The target was a YafQ family toxin of a type II toxin-antitoxin system from Bacteroidota, possibly a single domain of the protein.

Target sequence: MTPLRKSETETPLHTNLSTIFYQASAVKYRIETPASFTKALKRCLKRGLKYENFEYVVKMLAKSGNLPPKYRQHKLSGKYDGLWECHIQPDWLLIWRQDDEKLVLVMINTGSHSDLF

Starting antibody Fv, numbered sequentially along each chain: VH: QVQLVQSGAEVKKPGASVKVSCETSGYLWGIDSISWVRQAPGHGLEWMGWIHVLVIIPNYAQKLQGRVTMTTDTSTSTAYMELRSLRSDDTAVYYCARLHDFPPFKDYWGQGTLVTVSS VL: DIQMTQSPSSVSASVGDRVTITCRASQGIDDELAWFQHKPGKAPKLLIYAADTLDSGVPSRFSGSGSGTDFTLTISSLQPEDFATYYCQQSKSTRRTFGQGTRLEIK

Computed backbone of the complex, before any changes:
């Protein structure tokens, strides 16, 4: 189970500790991964969760902003109002902010239900 | 269009090291995983390992632990594979690849780098 | 690491023949198996993923089946361009492994 990807043409923007990735016109969204997100992701990988499952989901999001139904993509409400969530796999969640004006997805957090709620 | 362009062929003596580069274009460099696969003459394909660029975490085939290092340079979108303490049976064509077994993404392979280890 | 054992190691066949290649995993890998075609001087080419699904642009004469530990690649009517070595690869583990390969020779 292994995802795929495309192109870059721009210099990364300087931001605090975050990594900024630029996309060629073949994908819709640029992905930003703040240091706090990368730390959460590394924690998941140490538990034995497979990076390639995360990679596929994020590449699908970058391409179109949409995931196949099995990932149960939906908006959150309440404290996290305006953020999106999906299930990379059972008990592995991904939370992001979607900016459709700037065409940017900011990876916010990831982990089990108990990690995030 | 996705491209993986590898460094040129190398001739090495036993005991030396080799570092093969793989310059990438046309994809999400920071999110991708870069795999390394080799094939010795008369032998099958051998998966050597991969590196997850975003987190800078490599995973190596068990037989190569301790002799291989996979690294990346984000400024040039280039992945590297270094194999140390070379032996004659390390003579092979070395490929970098972006392996995606799932639509809509496709596998992309570098052109291969022949490394010859001879005394 | 998960061991992948292919059979046969080589096969010689004529154009039009049906060819079957098997792959056995040392432990269950669900459907997380791919088949690659590799010709001398070329990079390996993905044919089948998820055990039974053809990659885009792969001729329909190729098919895959199996789950768990036993998998099969079938070429229903061999063509001259199918001369190659075929490999299975498991992706169940983060440490992927290839089978040892099956060389297909066309008479």
């Amino acid at each position: 189970m292994t995802p795929l990807r495309k192109s870059e043409t721009e210099t990364p923007l300087h931001t605090n500790l975050s990594t900024i990735f630029y996309q060629a016109s073949a994908v819709k969204y640029r992905i930003e991964t703040p240091a706090s997100f990368t730390k959460a992701l590394k924690r998941c990988l140490k538990r034995g969760l497979k990076y390639e499952n995360f990679e596929y989901v994020v590449k699908m999001l970058a391409k179109s902003g949409n995931l196949p139904p099995k990932y149960r993509q939906h908006k959150l409400s309440g404290k996290y109002d305006g953020l999106w969530e999906c299930h990379i796999q059972p008990d592995w969640l991904l939370i992001w902010r979607q900016d459709d004006e700037k065409l940017v997805l900011v990876m916010i957090n990831t982990g089990s239900h108990s990690d995030l709620f | 269009q996705v491209q993986l362009v590898q460094s040129g062929a190398e001739v090495k003596k036993p005991g030396a090291s080799v570092k093969v580069s793989c310059e990438t274009s046309g994809y999400l460099w920071g999110i991708d995983s870069i795999s390394w696969v080799r094939q010795a003459p008369g032998h099958g394909l051998e998966w050597m390992g991969w590196i997850h660029v975003l987190v800078i975490i490599p995973n190596y085939a068990q037989k190569l632990q301790g002799r291989v290092t996979m690294t990346t340079d984000t400024s040039t979108s280039t992945a590297y594979m270094e194999l140390r303490s070379l032996r004659s049976d390390d003579t092979a064509v070395y490929y970098c690849a972006r392996l995606h077994d799932f639509p809509p993404f496709k596998d992309y392979w570098g052109q291969g780098t022949l490394v010859t280890v001879s005394s | 690491d998960i061991q992948m054992t292919q059979s046969p190691s080589s096969v010689s066949a004529s154009v039009g023949d049906r060819v079957t290649i098997t792959c056995r995993a040392s432990q269950g890998i669900d459907d997380e198996l791919a088949w690659f075609q590799h010709k001398p001087g070329k990079a390996p080419k993905l044919l089948i993923y998820a055990a039974d699904t053809l990659d885009s642009g792969v001729p329909s004469r190729f098919s895959g089946s199996g789950s768990g530990t036993d998998f099969t690649l079938t070429i229903s009517s061999l063509q001259p361009e199918d001369f190659a070595t075929y490999y299975c690869q498991q992706s169940k583990s983060t440490r992927r492994t290839f089978g040892q390969g099956t060389r297909l020779e066309i008479k």

All structures and binding effects described here were predicted by computer, and none was measured.

The first mutant was heavy G30Y, in CDR-H1, where the glycine only grazed target Y51. Computed binding stayed about the same, so the starting design remained the running best. In a shifted pose, the tyrosine hydrogen-bonded to the backbone of target I31, and heavy L28 packed against that residue too. These additions brought no evident benefit.

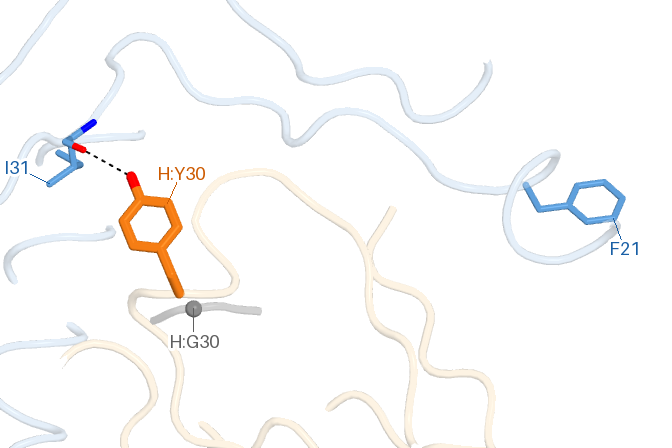
Heavy G30Y near target F21 and I31, with the old residue in gray, the new one in orange and target residues in blue. Only one of the repeated predictions is pictured each time, with dashes for its possible hydrogen bonds; the text follows the consensus of the predictions, so the two can differ.

Heavy G30L + light S93L changed the same glycine and a CDR-L3 serine that brushed target K50. The calculation showed no real preference, and the pair was dropped. Heavy L30 only skimmed target T33 and Y51, while light L93 found no lasting partner. The pose moved, bringing heavy Y27 against target S25 and heavy L28 against target A62, but neither leucine replacement seemed to add useful packing itself.

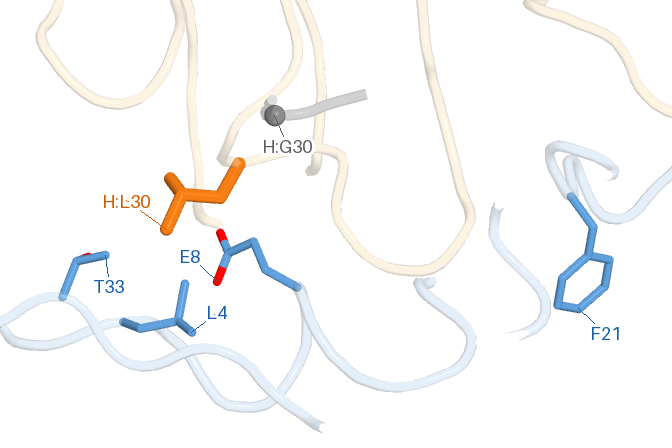
Heavy G30L with target L4, E8, F21 and T33.

In heavy Y27F + F105Y, the CDR-H1 tyrosine had made no stable target contact, while the CDR-H3 phenylalanine had rested on target Y56, K59 and M60. The mutant was predicted to bind much worse and was discarded. No reliable pose emerged. An added hydroxyl at heavy 105 might have fitted poorly against that largely nonpolar patch, but the two replacements could not be separated.

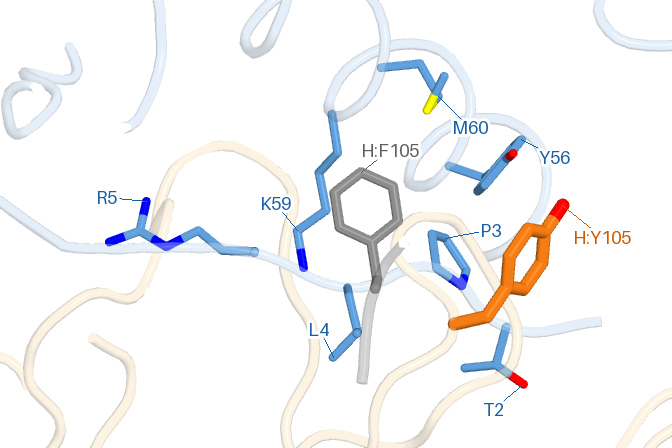
Heavy F105Y overlaid on the earlier design's pose, with target Y56, K59 and M60.

Heavy G26E + L28E put acids into CDR-H1, replacing a glycine with no persistent target contact and a leucine that lay against target K59. Computed binding fell sharply, leaving the start as the running best. The complex could not be placed with confidence. Although glutamate can pair with lysine, losing the leucine's packing or the glycine's flexibility may have mattered more.

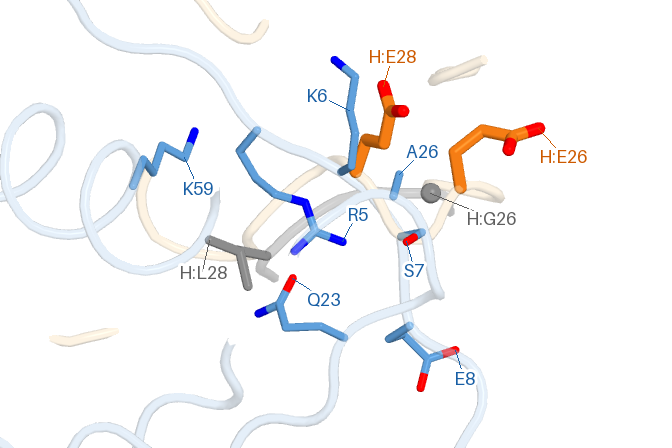
Heavy G26E + L28E overlaid on the earlier design's pose, with target Q23, A26 and K59.

Next came heavy Y27T + R98K. The tyrosine had no regular target partner, and the arginine, at the base of CDR-H3, sat near the like charge of target K59. The calculation strongly disfavored this mutant, and it was set aside. Its pose was too uncertain to read. Lysine kept the positive charge, so the cause may have been a loss of loop support from either original side chain.

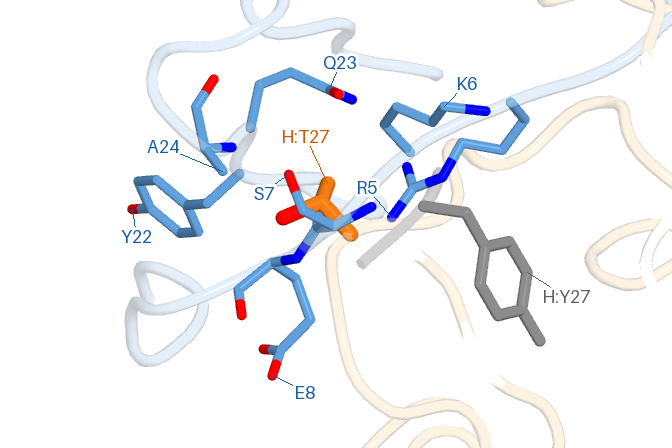
Heavy Y27T overlaid on the earlier design's pose, with target Y22, Q23 and A24.

Heavy G30H returned to the glycine at the edge of target Y51. This replacement was predicted to boost binding, and the mutant became the running best. The pose shifted, the histidine hydrogen-bonded to the backbone of target I31, in a strand, and heavy L28 reached target A62. Tyrosine had made that bond and the leucine mutant had gained that packing, each without benefit. Histidine, a smaller polar ring, may have succeeded by allowing both together.

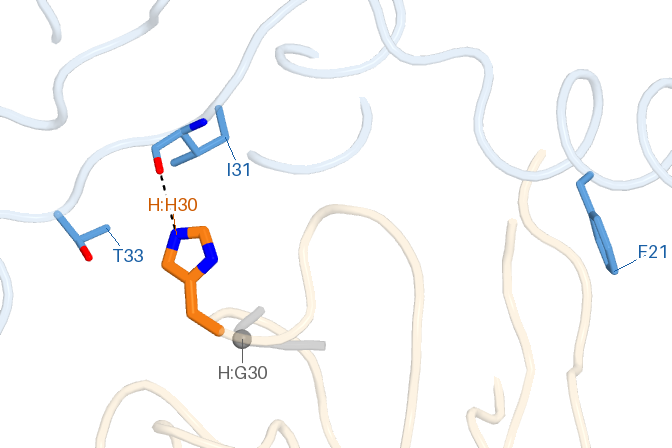
Heavy G30H with target F21, I31 and T33.

On that background, heavy F105E replaced the ring lying across target Y56, K59 and M60. Predicted binding dropped steeply, and the phenylalanine was kept. There was no trustworthy pose. Pressing a charged carboxylate against tyrosine and methionine probably cost more in lost hydration than the nearby lysine could repay.

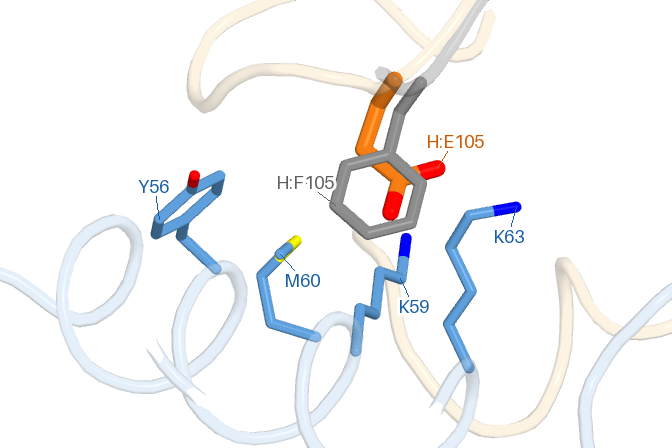
Heavy F105E overlaid on the earlier design's pose, with target Y56, K59, M60 and K63.

Heavy D32T + F105Q changed the same ring and a CDR-H1 aspartate that formed a salt bridge with target K59 but sat close to the like-charged target E55. Computed binding was essentially unchanged, and the running best stood. The threonine hydrogen-bonded to both of those target residues, while the glutamine retained packing only on target Y56. Relief of repulsion may have offset lost packing, or both replacements may have been neutral. In this pairing, heavy 105 did not need an aromatic ring.

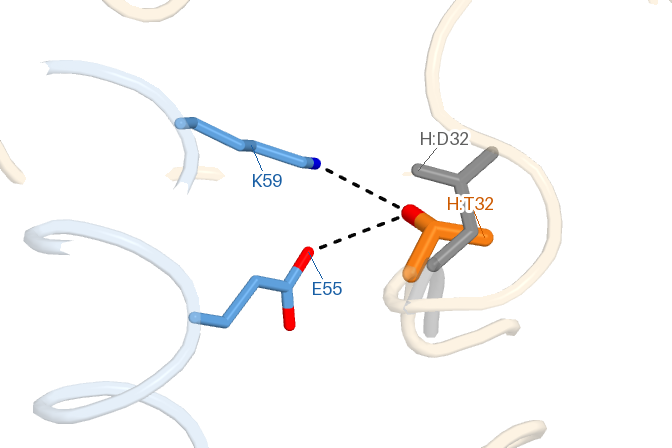
Heavy D32T with target E55 and K59.

Heavy H100S shortened a CDR-H3 histidine that hydrogen-bonded to target E55 and K59 and also leaned on the lysine. The mutant was predicted to bind far worse and was not kept. No dependable pose was found. Serine was probably too short to supply the ring's combination of polar contact and packing.

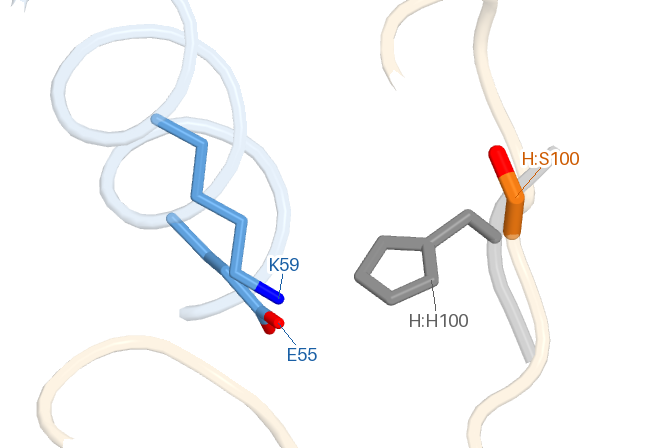
Heavy H100S overlaid on the earlier design's pose, with target E55 and K59.

Heavy P103I + F105Y altered a CDR-H3 proline whose backbone hydrogen-bonded to target Y56, along with the phenylalanine on target Y56, K59 and M60. The pair was predicted to diminish binding greatly and was dropped. The pose was again unreliable. Removing proline could have loosened the loop. Tyrosine at heavy 105 was also suspect, having now appeared in two heavily disfavored mutants, though never alone.

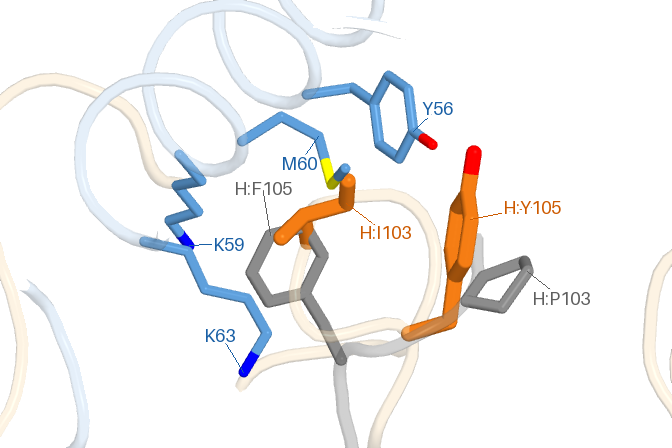
Heavy P103I + F105Y overlaid on the earlier design's pose, with target Y56, K59, M60 and K63.

Heavy D32S + D101Y removed the aspartate between target E55 and K59 and a CDR-H3 aspartate with no consistent target contact. Computed binding went up, and both replacements entered the running best. The serine hydrogen-bonded to target K59, while the tyrosine made no lasting contact. As the pose shifted, light R96 gained a salt bridge to target E52 and heavy L54 lost its packing on target Y51. Less negative charge near target E55 plausibly helped, but the threonine mutant had removed that charge too without a net gain, and neither replacement could be credited alone.

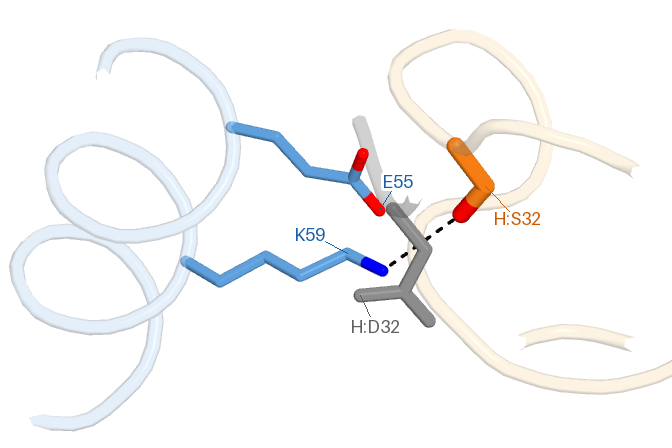
Heavy D32S with target E55 and K59.

Heavy F105L + K106R changed the phenylalanine on target Y56, K59 and M60 and its neighbor, which had no steady hold on the target. The calculation rated this mutant about level with the running best, so it was not carried forward. The leucine packed on target Y56 and K59 but missed M60, and the arginine found no stable partner. In the shifted pose, heavy H100 regained a hydrogen bond to target E55. A smaller nonpolar side chain apparently covered enough of the patch.

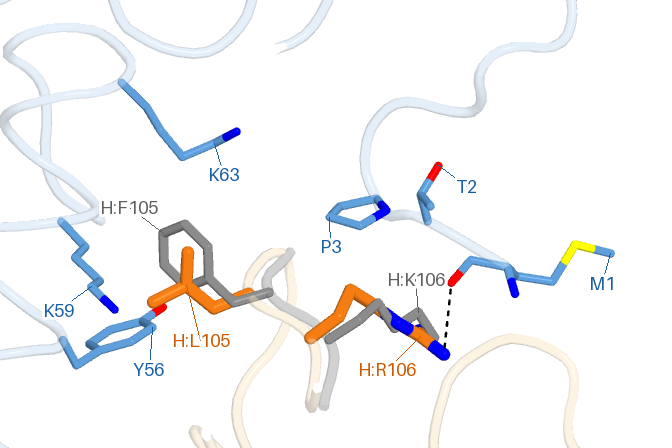
Heavy F105L + K106R, with the old binder overlaid on the new pose, near target Y56, K59 and K63.

Heavy W29F + F102K replaced a CDR-H1 tryptophan lacking stable target contacts and a CDR-H3 phenylalanine that rested on target Y56. The calculation favored the mutant, making it the running best. Heavy F29 likewise made no lasting contact. The lysine still packed on target Y56, presumably through its hydrocarbon stretch, and heavy P104 now did so too. A better-seated loop was possible, but the contacts did not show which replacement helped.

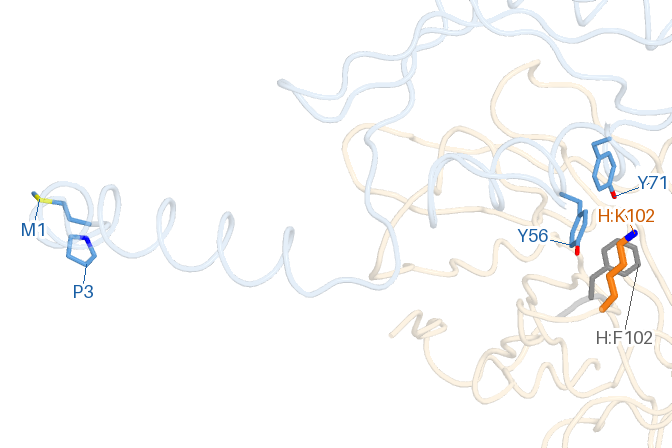
Heavy F102K with target P3, Y56 and Y71.

Heavy L28R + I57M changed a leucine now nestled against target V27, K59 and A62, and a CDR-H2 isoleucine that grazed target K42 and L45. Computed binding went down by a large margin, and neither replacement was kept. The methionine packed on target K42 and L45, but the arginine held only target K59. Heavy Y27 lost its packing on target A26, heavy S32 its hydrogen bond to target K59, and heavy S33 its backbone bond to target E55. With these losses clustered in CDR-H1, the likelier cause was a positive charge placed on a nonpolar patch beside a lysine, though it was not tested alone.

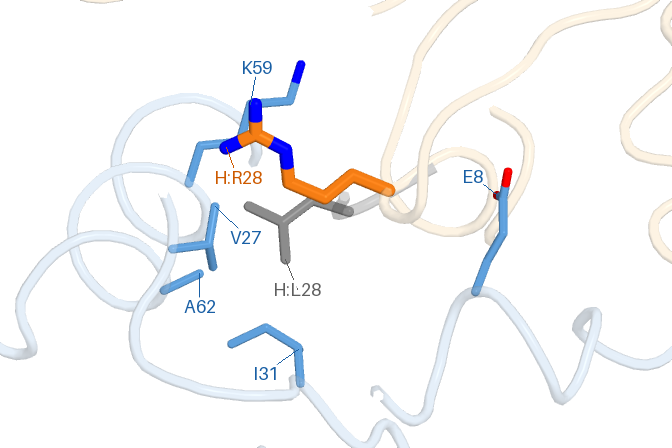
Heavy L28R with target V27, I31, K59 and A62.

The overall best design carried heavy W29F + G30H + D32S + D101Y + F102K, with the light chain unchanged. It had a confidently modelled interface and was predicted to bind far better than the start.

Final sequence: VH: QVQLVQSGAEVKKPGASVKVSCETSGYLFHISSISWVRQAPGHGLEWMGWIHVLVIIPNYAQKLQGRVTMTTDTSTSTAYMELRSLRSDDTAVYYCARLHYKPPFKDYWGQGTLVTVSS VL: DIQMTQSPSSVSASVGDRVTITCRASQGIDDELAWFQHKPGKAPKLLIYAADTLDSGVPSRFSGSGSGTDFTLTISSLQPEDFATYYCQQSKSTRRTFGQGTRLEIK

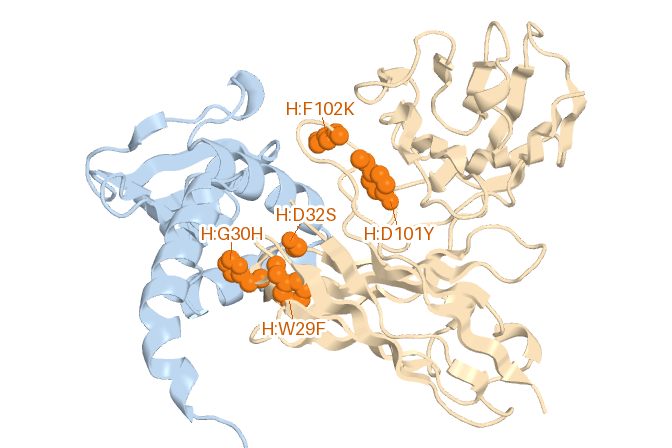
The final complex, with the target in pale blue, the binder in pale orange and side chains that differ from the start as orange spheres.

The predictions favored a binder that met the helical target residues E55 and K59 with neutral polar side chains: histidine at heavy 100 and serine at heavy 32 and 33. Histidine at heavy 30 was favored for reaching the backbone of target I31. Around this center, the best design used leucine at heavy 28 against target V27, K59 and A62, and heavy P103, P104 and F105 over target Y56, M60 and K63. Uncharged leucine or glutamine at heavy 105 was tolerated in paired mutants, and lysine served at heavy 102.

Other contacts were retained without being tested. Heavy W50, H52, L54 and V55 supplied packing around target E52, Y51, F54 and L45. Light E32 and R96 paired with the opposite charges of target K50 and E52, while light S91 and K92 made backbone hydrogen bonds to target K50.

The calculation most clearly disfavored glutamate at heavy 105 and serine at heavy 100. On the weaker evidence of paired replacements, it also argued against charge at heavy 28, tyrosine at heavy 105, and replacing heavy G26, Y27, R98 or P103.